The target is a DUF4180 domain-containing protein from Anaerofustis.

Target sequence: MKIYNINKNNKDISVIESEDILINDVNSGLDFAMEVSNMTGINNIIVNKEAVDDVLFDLKNKILGELLQKYINYNIKFAVIGDFSKFKSKALNDFIYEINNGRDFFFVEDIDTAVEKMTSNL

Starting minibinder: MSMLERFLVKVRAAGSPEEIERVADEMVRELKEKLKPSYVRLFRELVEHALAHDNEVVKRHFRSAGLGGMSDEEQKELLRMLIEKIKQ

A model of the two together, with the target as the first chain:
């Protein structure tokens, strides 16, 4: 498990890399963001996809949607880096497309893209 | 305020090397009591990364805590001490 902080365009970001699952439901996802925020003082958080249980990517269970709403309420910006191209769900792919065009959440392939999207002045 | 920044503020207020060590001991005790072991390891990793790299976020924490006048070597020694106490 690894953590480091970066600064770009006057925005701080915490990057967490974990081989263990850290987020598998709404409560653990909220605990994760709150613990990272408490440790670092930073609300812009990047995590690798392997730290997020695949159950969150089944949109029928509504876990991801509820978690991201709580992140909005706590002013958490959140990115997940990894390979999302293997998912066959149209609903998930449409959801990822929609959120990636927003300002708060980014499910992208690599850290450089995540950092660029999170530090955009738009 | 980050955990590291809160620690540094208390270090700023300490009047001796012995007080600084007591501040570090108390912080480590509270960290281990309040956090799951995985998050204690995560905090240690954060401090270790800061020690190994010229990290602007960490340098800002030193300045904000009133420790911007510490040399790089002094800052690194403080972080090394904190890491050693976490490992105990």
């Amino acid at each position: 498990m690894k953590i480091y902080n970066i600064n770009k365009n006057n925005k701080d970001i915490s990057v967490i890399e974990s081989e263990d699952i850290l987020i598998n439901d709404v409560n653990s996802g909220l605990d994760f963001a709150m613990e990272v925020s408490n440790m670092t003082g930073i609300n812009n958080i990047i995590v690798n996809k392997e730290a997020v249980d695949d159950v969150l990517f089944d949109l029928k269970n509504k876990i991801l949607g509820e978690l991201l709403q709580k992140y909005i309420n706590y002013n958490i910006k959140f990115a997940v880096i990894g390979d999302f191209s293997k998912f066959k769900s149209k609903a998930l792919n449409d959801f990822i497309y929609e959120i990636n065009n927003g300002r708060d959440f980014f499910f992208v392939e690599d850290i450089d893209t995540a950092v660029e999207k999170m530090t955009s002045n738009l | 305020m980050s955990m590291l920044e809160r620690f540094l503020v208390k270090v700023r207020a300490a009047g001796s090397p012995e007080e600084i060590e007591r501040v570090a001991d108390e912080m480590v005790r509270e960290l281990k009591e309040k956090l799951k072991p995985s998050y204690v390891r995560l905090f240690r990793e954060l401090v270790e990364h800061a020690l190994a790299h010229d990290n602007e976020v960490v340098k800002r924490h030193f300045r904000s805590a009133g420790l911007g006048g510490m040399s790089d070597e002094e800052q690194k020694e403080l972080l090394r001490m904190l890491i050693e106490k976490i490992k105990q």

Every structure and outcome here is computed, and none has been checked by experiment.

The first mutant is L42->I, in the binder's third helix, where the leucine rests against the target's M1, I3 and M39. Predicted binding is much weaker, so the starting design remains the baseline. The complex can no longer be modelled reliably. Isoleucine is just as greasy as leucine, but it branches closer to the backbone, which may make it a poor fit here.

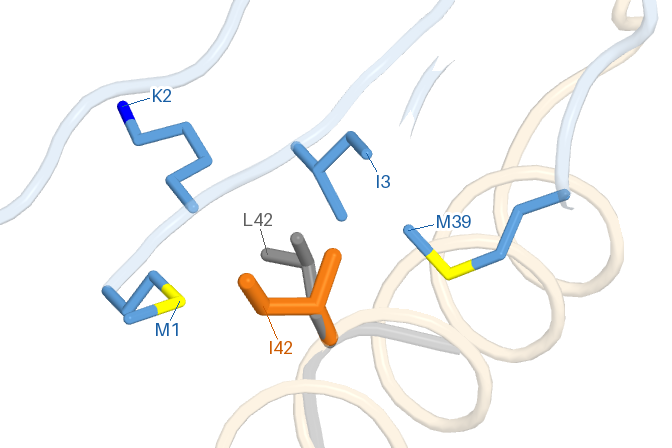
L42->I beside the target's M1, I3 and M39, with the old side chain gray, the new one orange and target residues blue. Here and below, any dashes link polar atoms that lie close in one sampled model; the text follows the consensus of the predictions, so the two can differ.

One turn along the helix, E45->F replaces a glutamate that only grazes the target's M1 and I3. Predicted binding is essentially unchanged, and the swap is not kept. The ring does settle against both residues, and the binder's V47 reaches the target's M39, but the extra contact seems to add little.

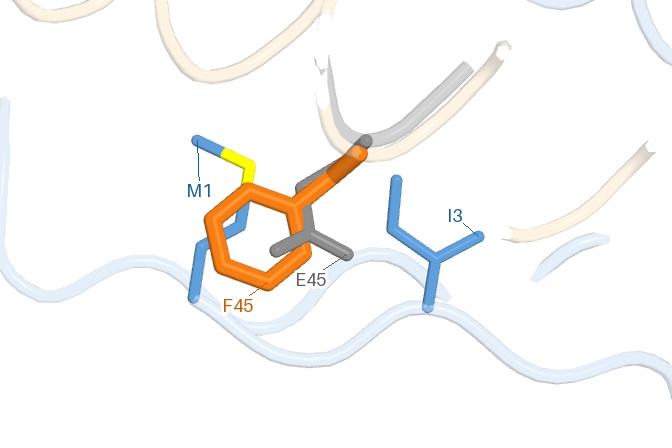
E45->F near the target's M1 and I3, with the old binder laid onto the new pose.

L46->V/V57->A shrinks two binder side chains: L46 in helix 3, which touches the target's I3, and V57 in helix 4, which touches its N5. This mutant comes out far behind in the prediction and is dropped. No dependable binding arrangement emerges. Lost hydrophobic bulk is a plausible cause, though either swap could be responsible.

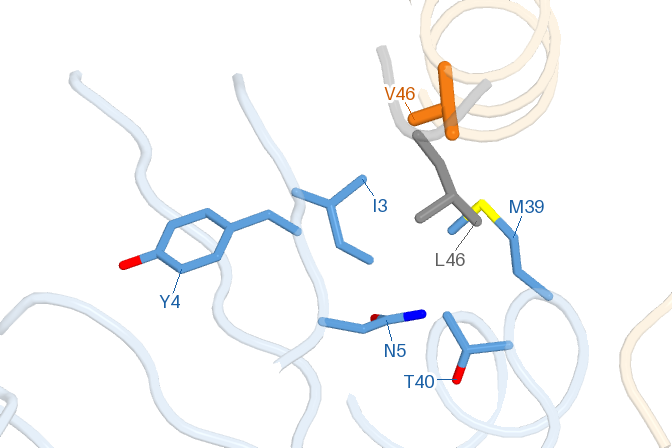
L46->V with the target's I3, N5, M39 and T40.

L46->W puts a large aromatic ring in place of that same leucine next to the target's I3. Predicted binding is stronger, and this becomes the baseline. The tryptophan keeps I3, extends to the target's M39 and T40, and hydrogen-bonds to its N5. The binder's N55 also gains a hydrogen bond to N5, while V57 picks up the target's D12 and I42. Tryptophan probably suits this spot because it can span the gap between strand and helix while offering a ring NH to a polar neighbor.

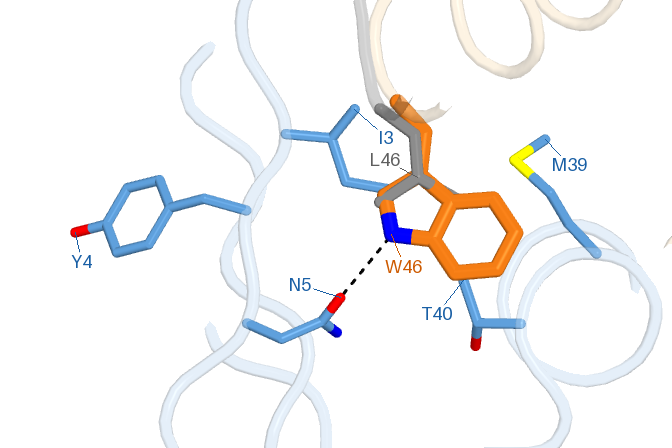
L46->W among the target's I3, N5, M39 and T40.

Near the start of helix 3, S38->Y/Y39->E changes a serine that brushes the target's M1 and a tyrosine that lies against its F32 and E35. The pair is predicted to be harmful and is set aside. The new Y38 reaches the target's L22, but the binder's E39 loses F32 and sits close to the target's E35. Trading an aromatic contact for two neighboring negative charges is the likely problem, although the swaps are not tested apart.

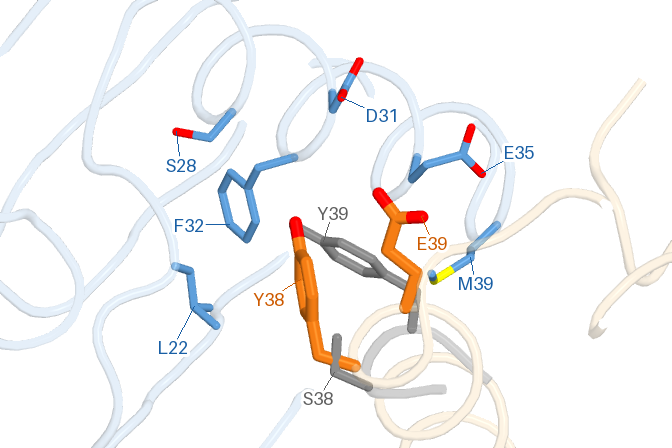
S38->Y/Y39->E with the target's L22, F32, E35 and M39.

R60->Q, in helix 4, removes an arginine that forms a salt bridge with the target's D12. The swap is predicted to be harmless, but with no gain the baseline keeps its arginine. Glutamine hardly reaches D12, which suggests that the salt bridge contributes little.

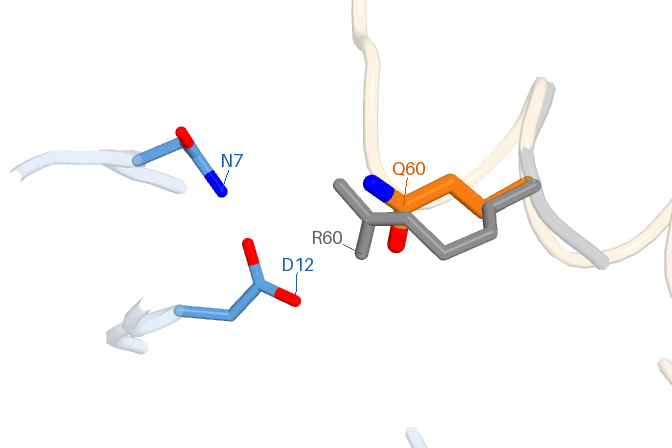
R60->Q near the target's N7 and D12.

E45->W returns to the binder glutamate that skims the target's M1 and I3. Predicted binding stays about level, and E45 is retained. The tryptophan leans on the target's K2 and I3. Other contacts shift both ways: the binder's L35 and L42 gain some, while its M3 and H49 lose some. Neither aromatic ring has made a clear difference here.

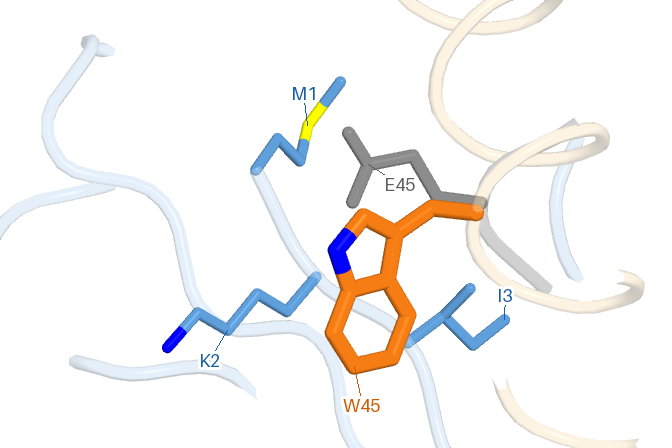
E45->W beside the target's M1, K2 and I3.

L42->E/E45->R puts charges at the leucine that meets the target's M1, I3 and M39 and at the lightly engaged glutamate nearby. The mutant is expected to reduce affinity sharply and is discarded. R45 hydrogen-bonds to the backbone of the target's I3, but E42 touches only K2 and I3. The binder's Y39 loses the target's F32, and W46 loses I3. Since position 45 has tolerated other swaps, the likelier culprit is a charge placed in the hydrophobic patch at 42.

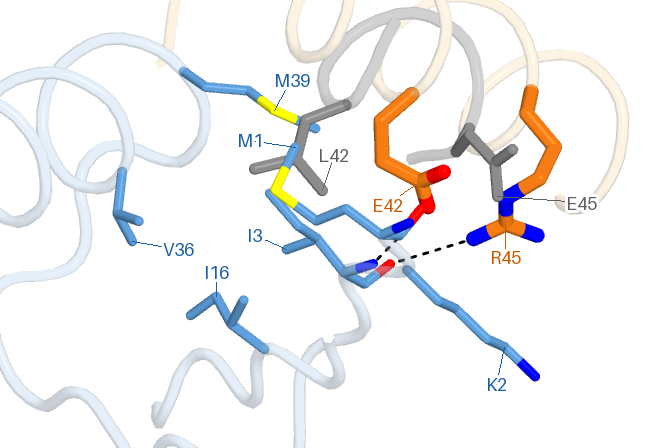
L42->E/E45->R with the target's M1, K2, I3 and M39.

W46->T replaces the tryptophan that covers the target's I3, M39 and T40 and hydrogen-bonds to its N5. Predicted binding is greatly reduced, so tryptophan stays. The modelled complex is too uncertain to read contacts from. Threonine can make hydrogen bonds too, but it is presumably far too short to fill this space.

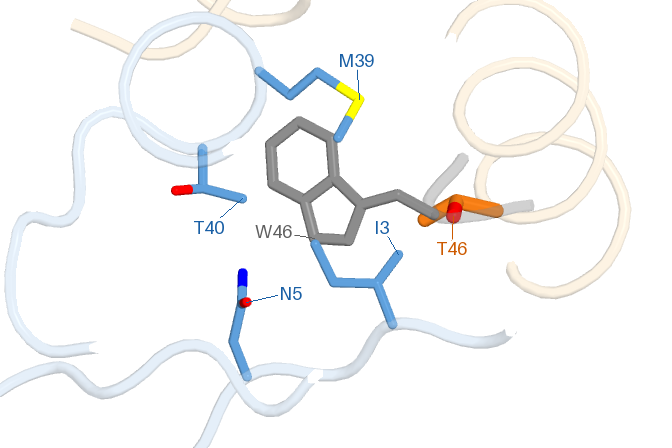
W46->T facing the target's I3, N5, M39 and T40.

In the loop before helix 3, K36->Q alters a lysine that makes only glancing contact with the target's D31. Predicted binding is about the same, and the baseline stands. The glutamine finds no lasting partner, so the lysine appears to supply little in this design.

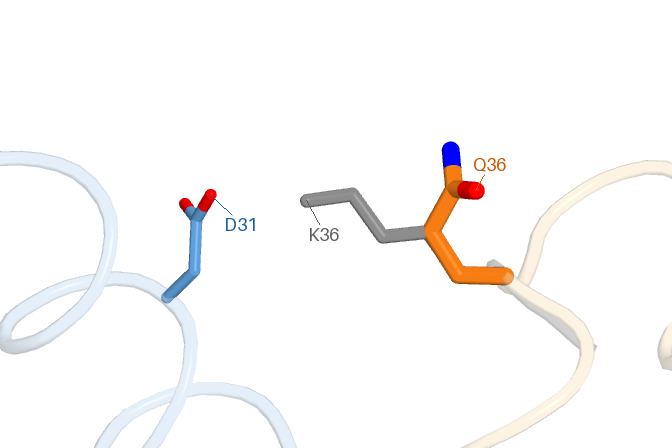
K36->Q near the target's D31.

H61->L takes out a helix 4 histidine that hydrogen-bonds to the backbone of the target's T40. This mutant finishes level in the prediction and is not carried forward. Leucine's side chain cannot make that bond and has no consistent contact with the target. Like the salt bridge next door, the bond looks dispensable.

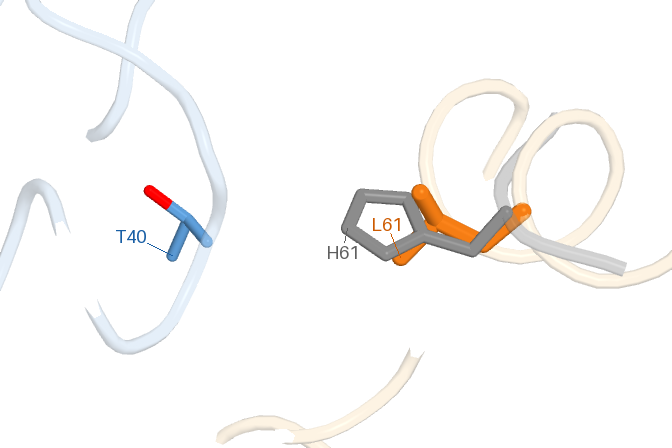
H61->L near the target's T40.

H49->D changes a helix 3 histidine that sits against the target's Y4. The swap is predicted to be helpful and joins the baseline. Aspartate touches the same tyrosine, so the contacts do not explain the gain. Its small size or negative charge might matter, but that is a guess.

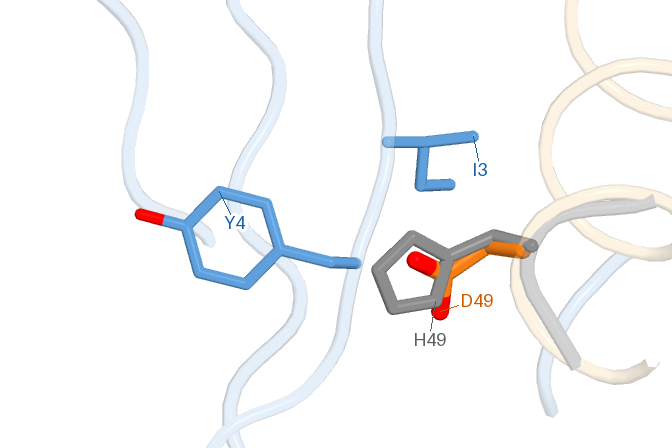
H49->D beside the target's I3 and Y4.

At the binder's N-terminus comes S2->N/M3->L. The serine touches the target's T40, while the methionine lies against its N38 and M39 and shares a backbone hydrogen bond with N38. The mutant comes out ahead in the prediction and is the new baseline. The binder's N2 now reaches the target's G41 as well as T40, and L3 keeps the backbone bond but gives up the other contacts. A better fit at the end of the target's helix is possible, though neither swap can be credited alone.

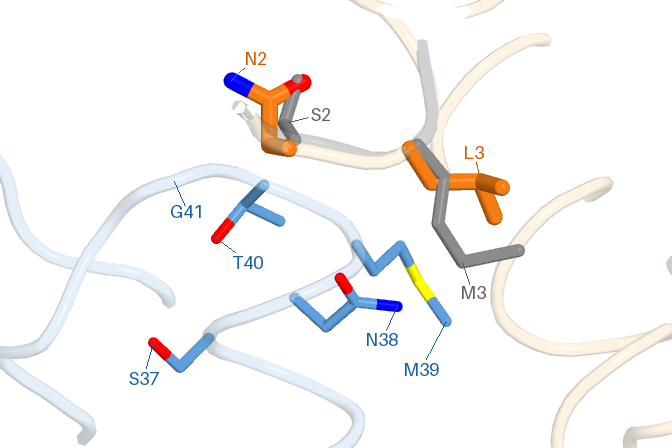
S2->N/M3->L along the target's N38, M39, T40 and G41.

R41->K/L42->W alters an arginine with no regular target partner and the leucine now nestled among the target's M1, I3, I16 and M39. Predicted binding is far weaker, and both swaps are dropped. The binder gets no trustworthy placement. Arginine to lysine is a mild change, so suspicion falls on the tryptophan, which may be too bulky for a site that leucine already fills.

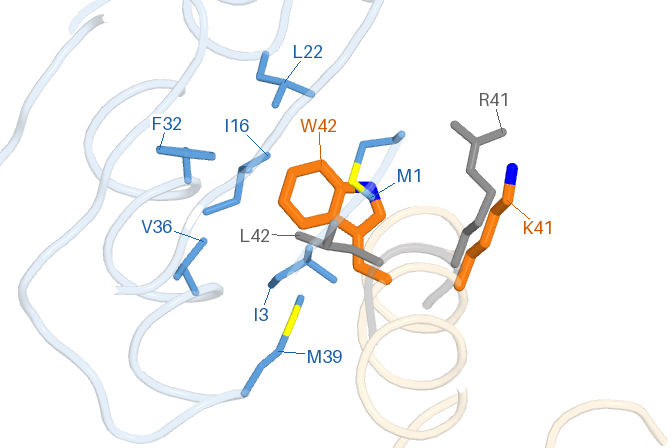
R41->K/L42->W with the target's M1, I3, I16 and M39.

N2->T/S38->R revisits the binder asparagine beside the target's T40 and G41, along with the serine that just reaches its M1. The pair is expected to enhance affinity and enters the baseline. T2 moves onto the target's M39, and R38 lightly brushes its M1, I21 and L22. The binder's K36 gains a salt bridge with the target's D31, while L3 and H61 lose their hydrogen bonds to the target backbone. Added positive charge may suit this acidic target, but the mixed changes point to no single cause.

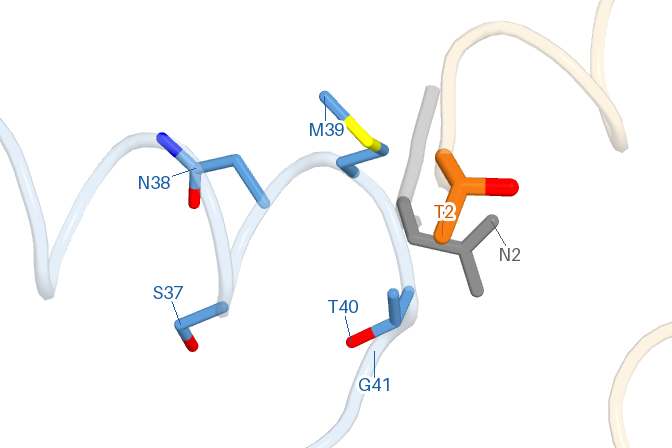
N2->T beside the target's M39, T40 and G41.

D49->M/E56->M replaces two acidic binder residues, the aspartate against the target's Y4 and a helix 4 glutamate with no stable target contact. Predicted binding is reduced, so the baseline holds. M49 still touches Y4 and M56 stays unengaged, leaving no explanation in the contacts. The result fits a preference for aspartate at 49, though the second swap could also contribute.

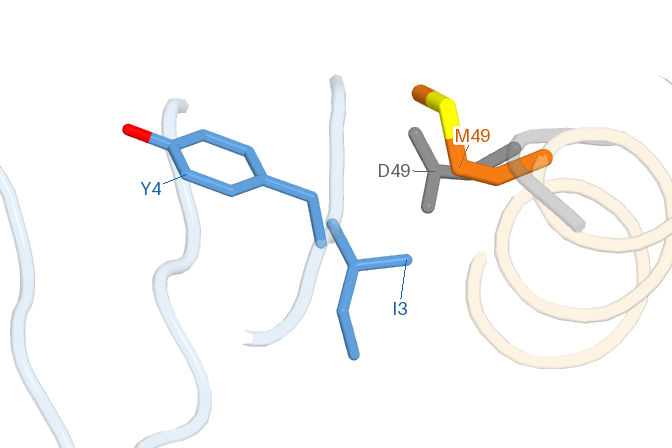
D49->M beside the target's I3 and Y4.

D49->H/N55->E restores the histidine next to the target's Y4 and replaces a loop asparagine that touches and hydrogen-bonds to its N5. This mutant falls well behind in the prediction and is not kept. H49 maintains the Y4 contact, but E55 disengages, and the binder's W46 and V57 lose their links to N5 too. L42 also loses the target's I16. Histidine has already trailed aspartate at 49, and disrupting the network around N5 probably adds to the cost.

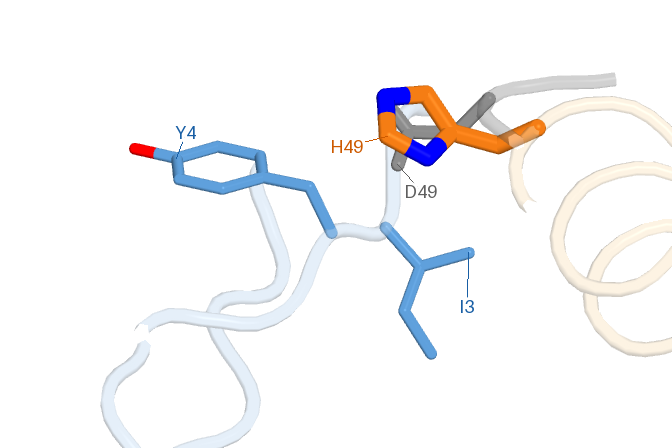
D49->H next to the target's I3 and Y4.

Y39->S/W46->H shrinks the binder tyrosine on the target's F32 and E35, and the tryptophan spanning its I3, N5, M39 and T40. Predicted binding is much weaker, and the baseline is unchanged. S39 hydrogen-bonds to E35 but loses F32. H46 keeps T40 and the hydrogen bond to N5, yet reaches neither I3 nor M39. The binder's K36 and R38 gain salt bridges with E35, while N55 loses its hydrogen bond to N5. The new polar contacts apparently cannot make up for the lost hydrophobic surface.

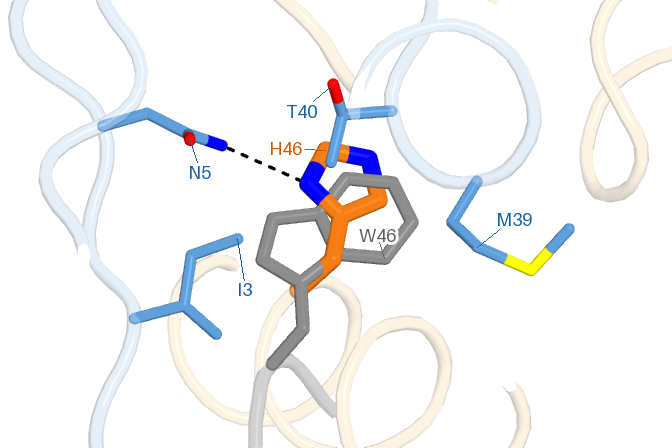
W46->H among the target's I3, N5, M39 and T40.

The best design overall carries S2->T/M3->L/S38->R/L46->W/H49->D. Its predicted binding is far stronger than that of the starting design, and its interface is modelled with confidence.

Final sequence: MTLLERFLVKVRAAGSPEEIERVADEMVRELKEKLKPRYVRLFREWVEDALAHDNEVVKRHFRSAGLGGMSDEEQKELLRMLIEKIKQ

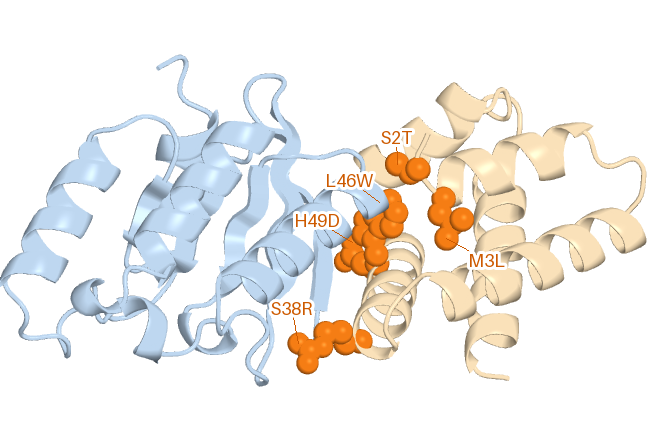
The whole final complex, with the target pale blue, the binder pale orange and side chains that differ from the start as orange spheres.

The predictions favor a binder whose third helix covers the target's hydrophobic patch around I3 and M39 with well-fitted side chains. Position 42 does best with leucine: isoleucine alone is heavily penalized, as are mutants containing glutamate or tryptophan there. Position 46 favors tryptophan, which combines broad hydrophobic contact with a hydrogen bond to the target's N5. Every mutant with a residue smaller than leucine or more polar at 46 falls far behind.

Around that core, the predictions favor aspartate at 49 and, on evidence from paired swaps, tyrosine at 39, asparagine at 55 and valine at 57. T2, L3 and R38 are supported only as parts of pairs. Binder positions 36, 45, 60 and 61 look tolerant in the designs where they are tested. The things to avoid are shrinking or overfilling the core, placing charge within it, and setting an acidic side chain against the target's E35.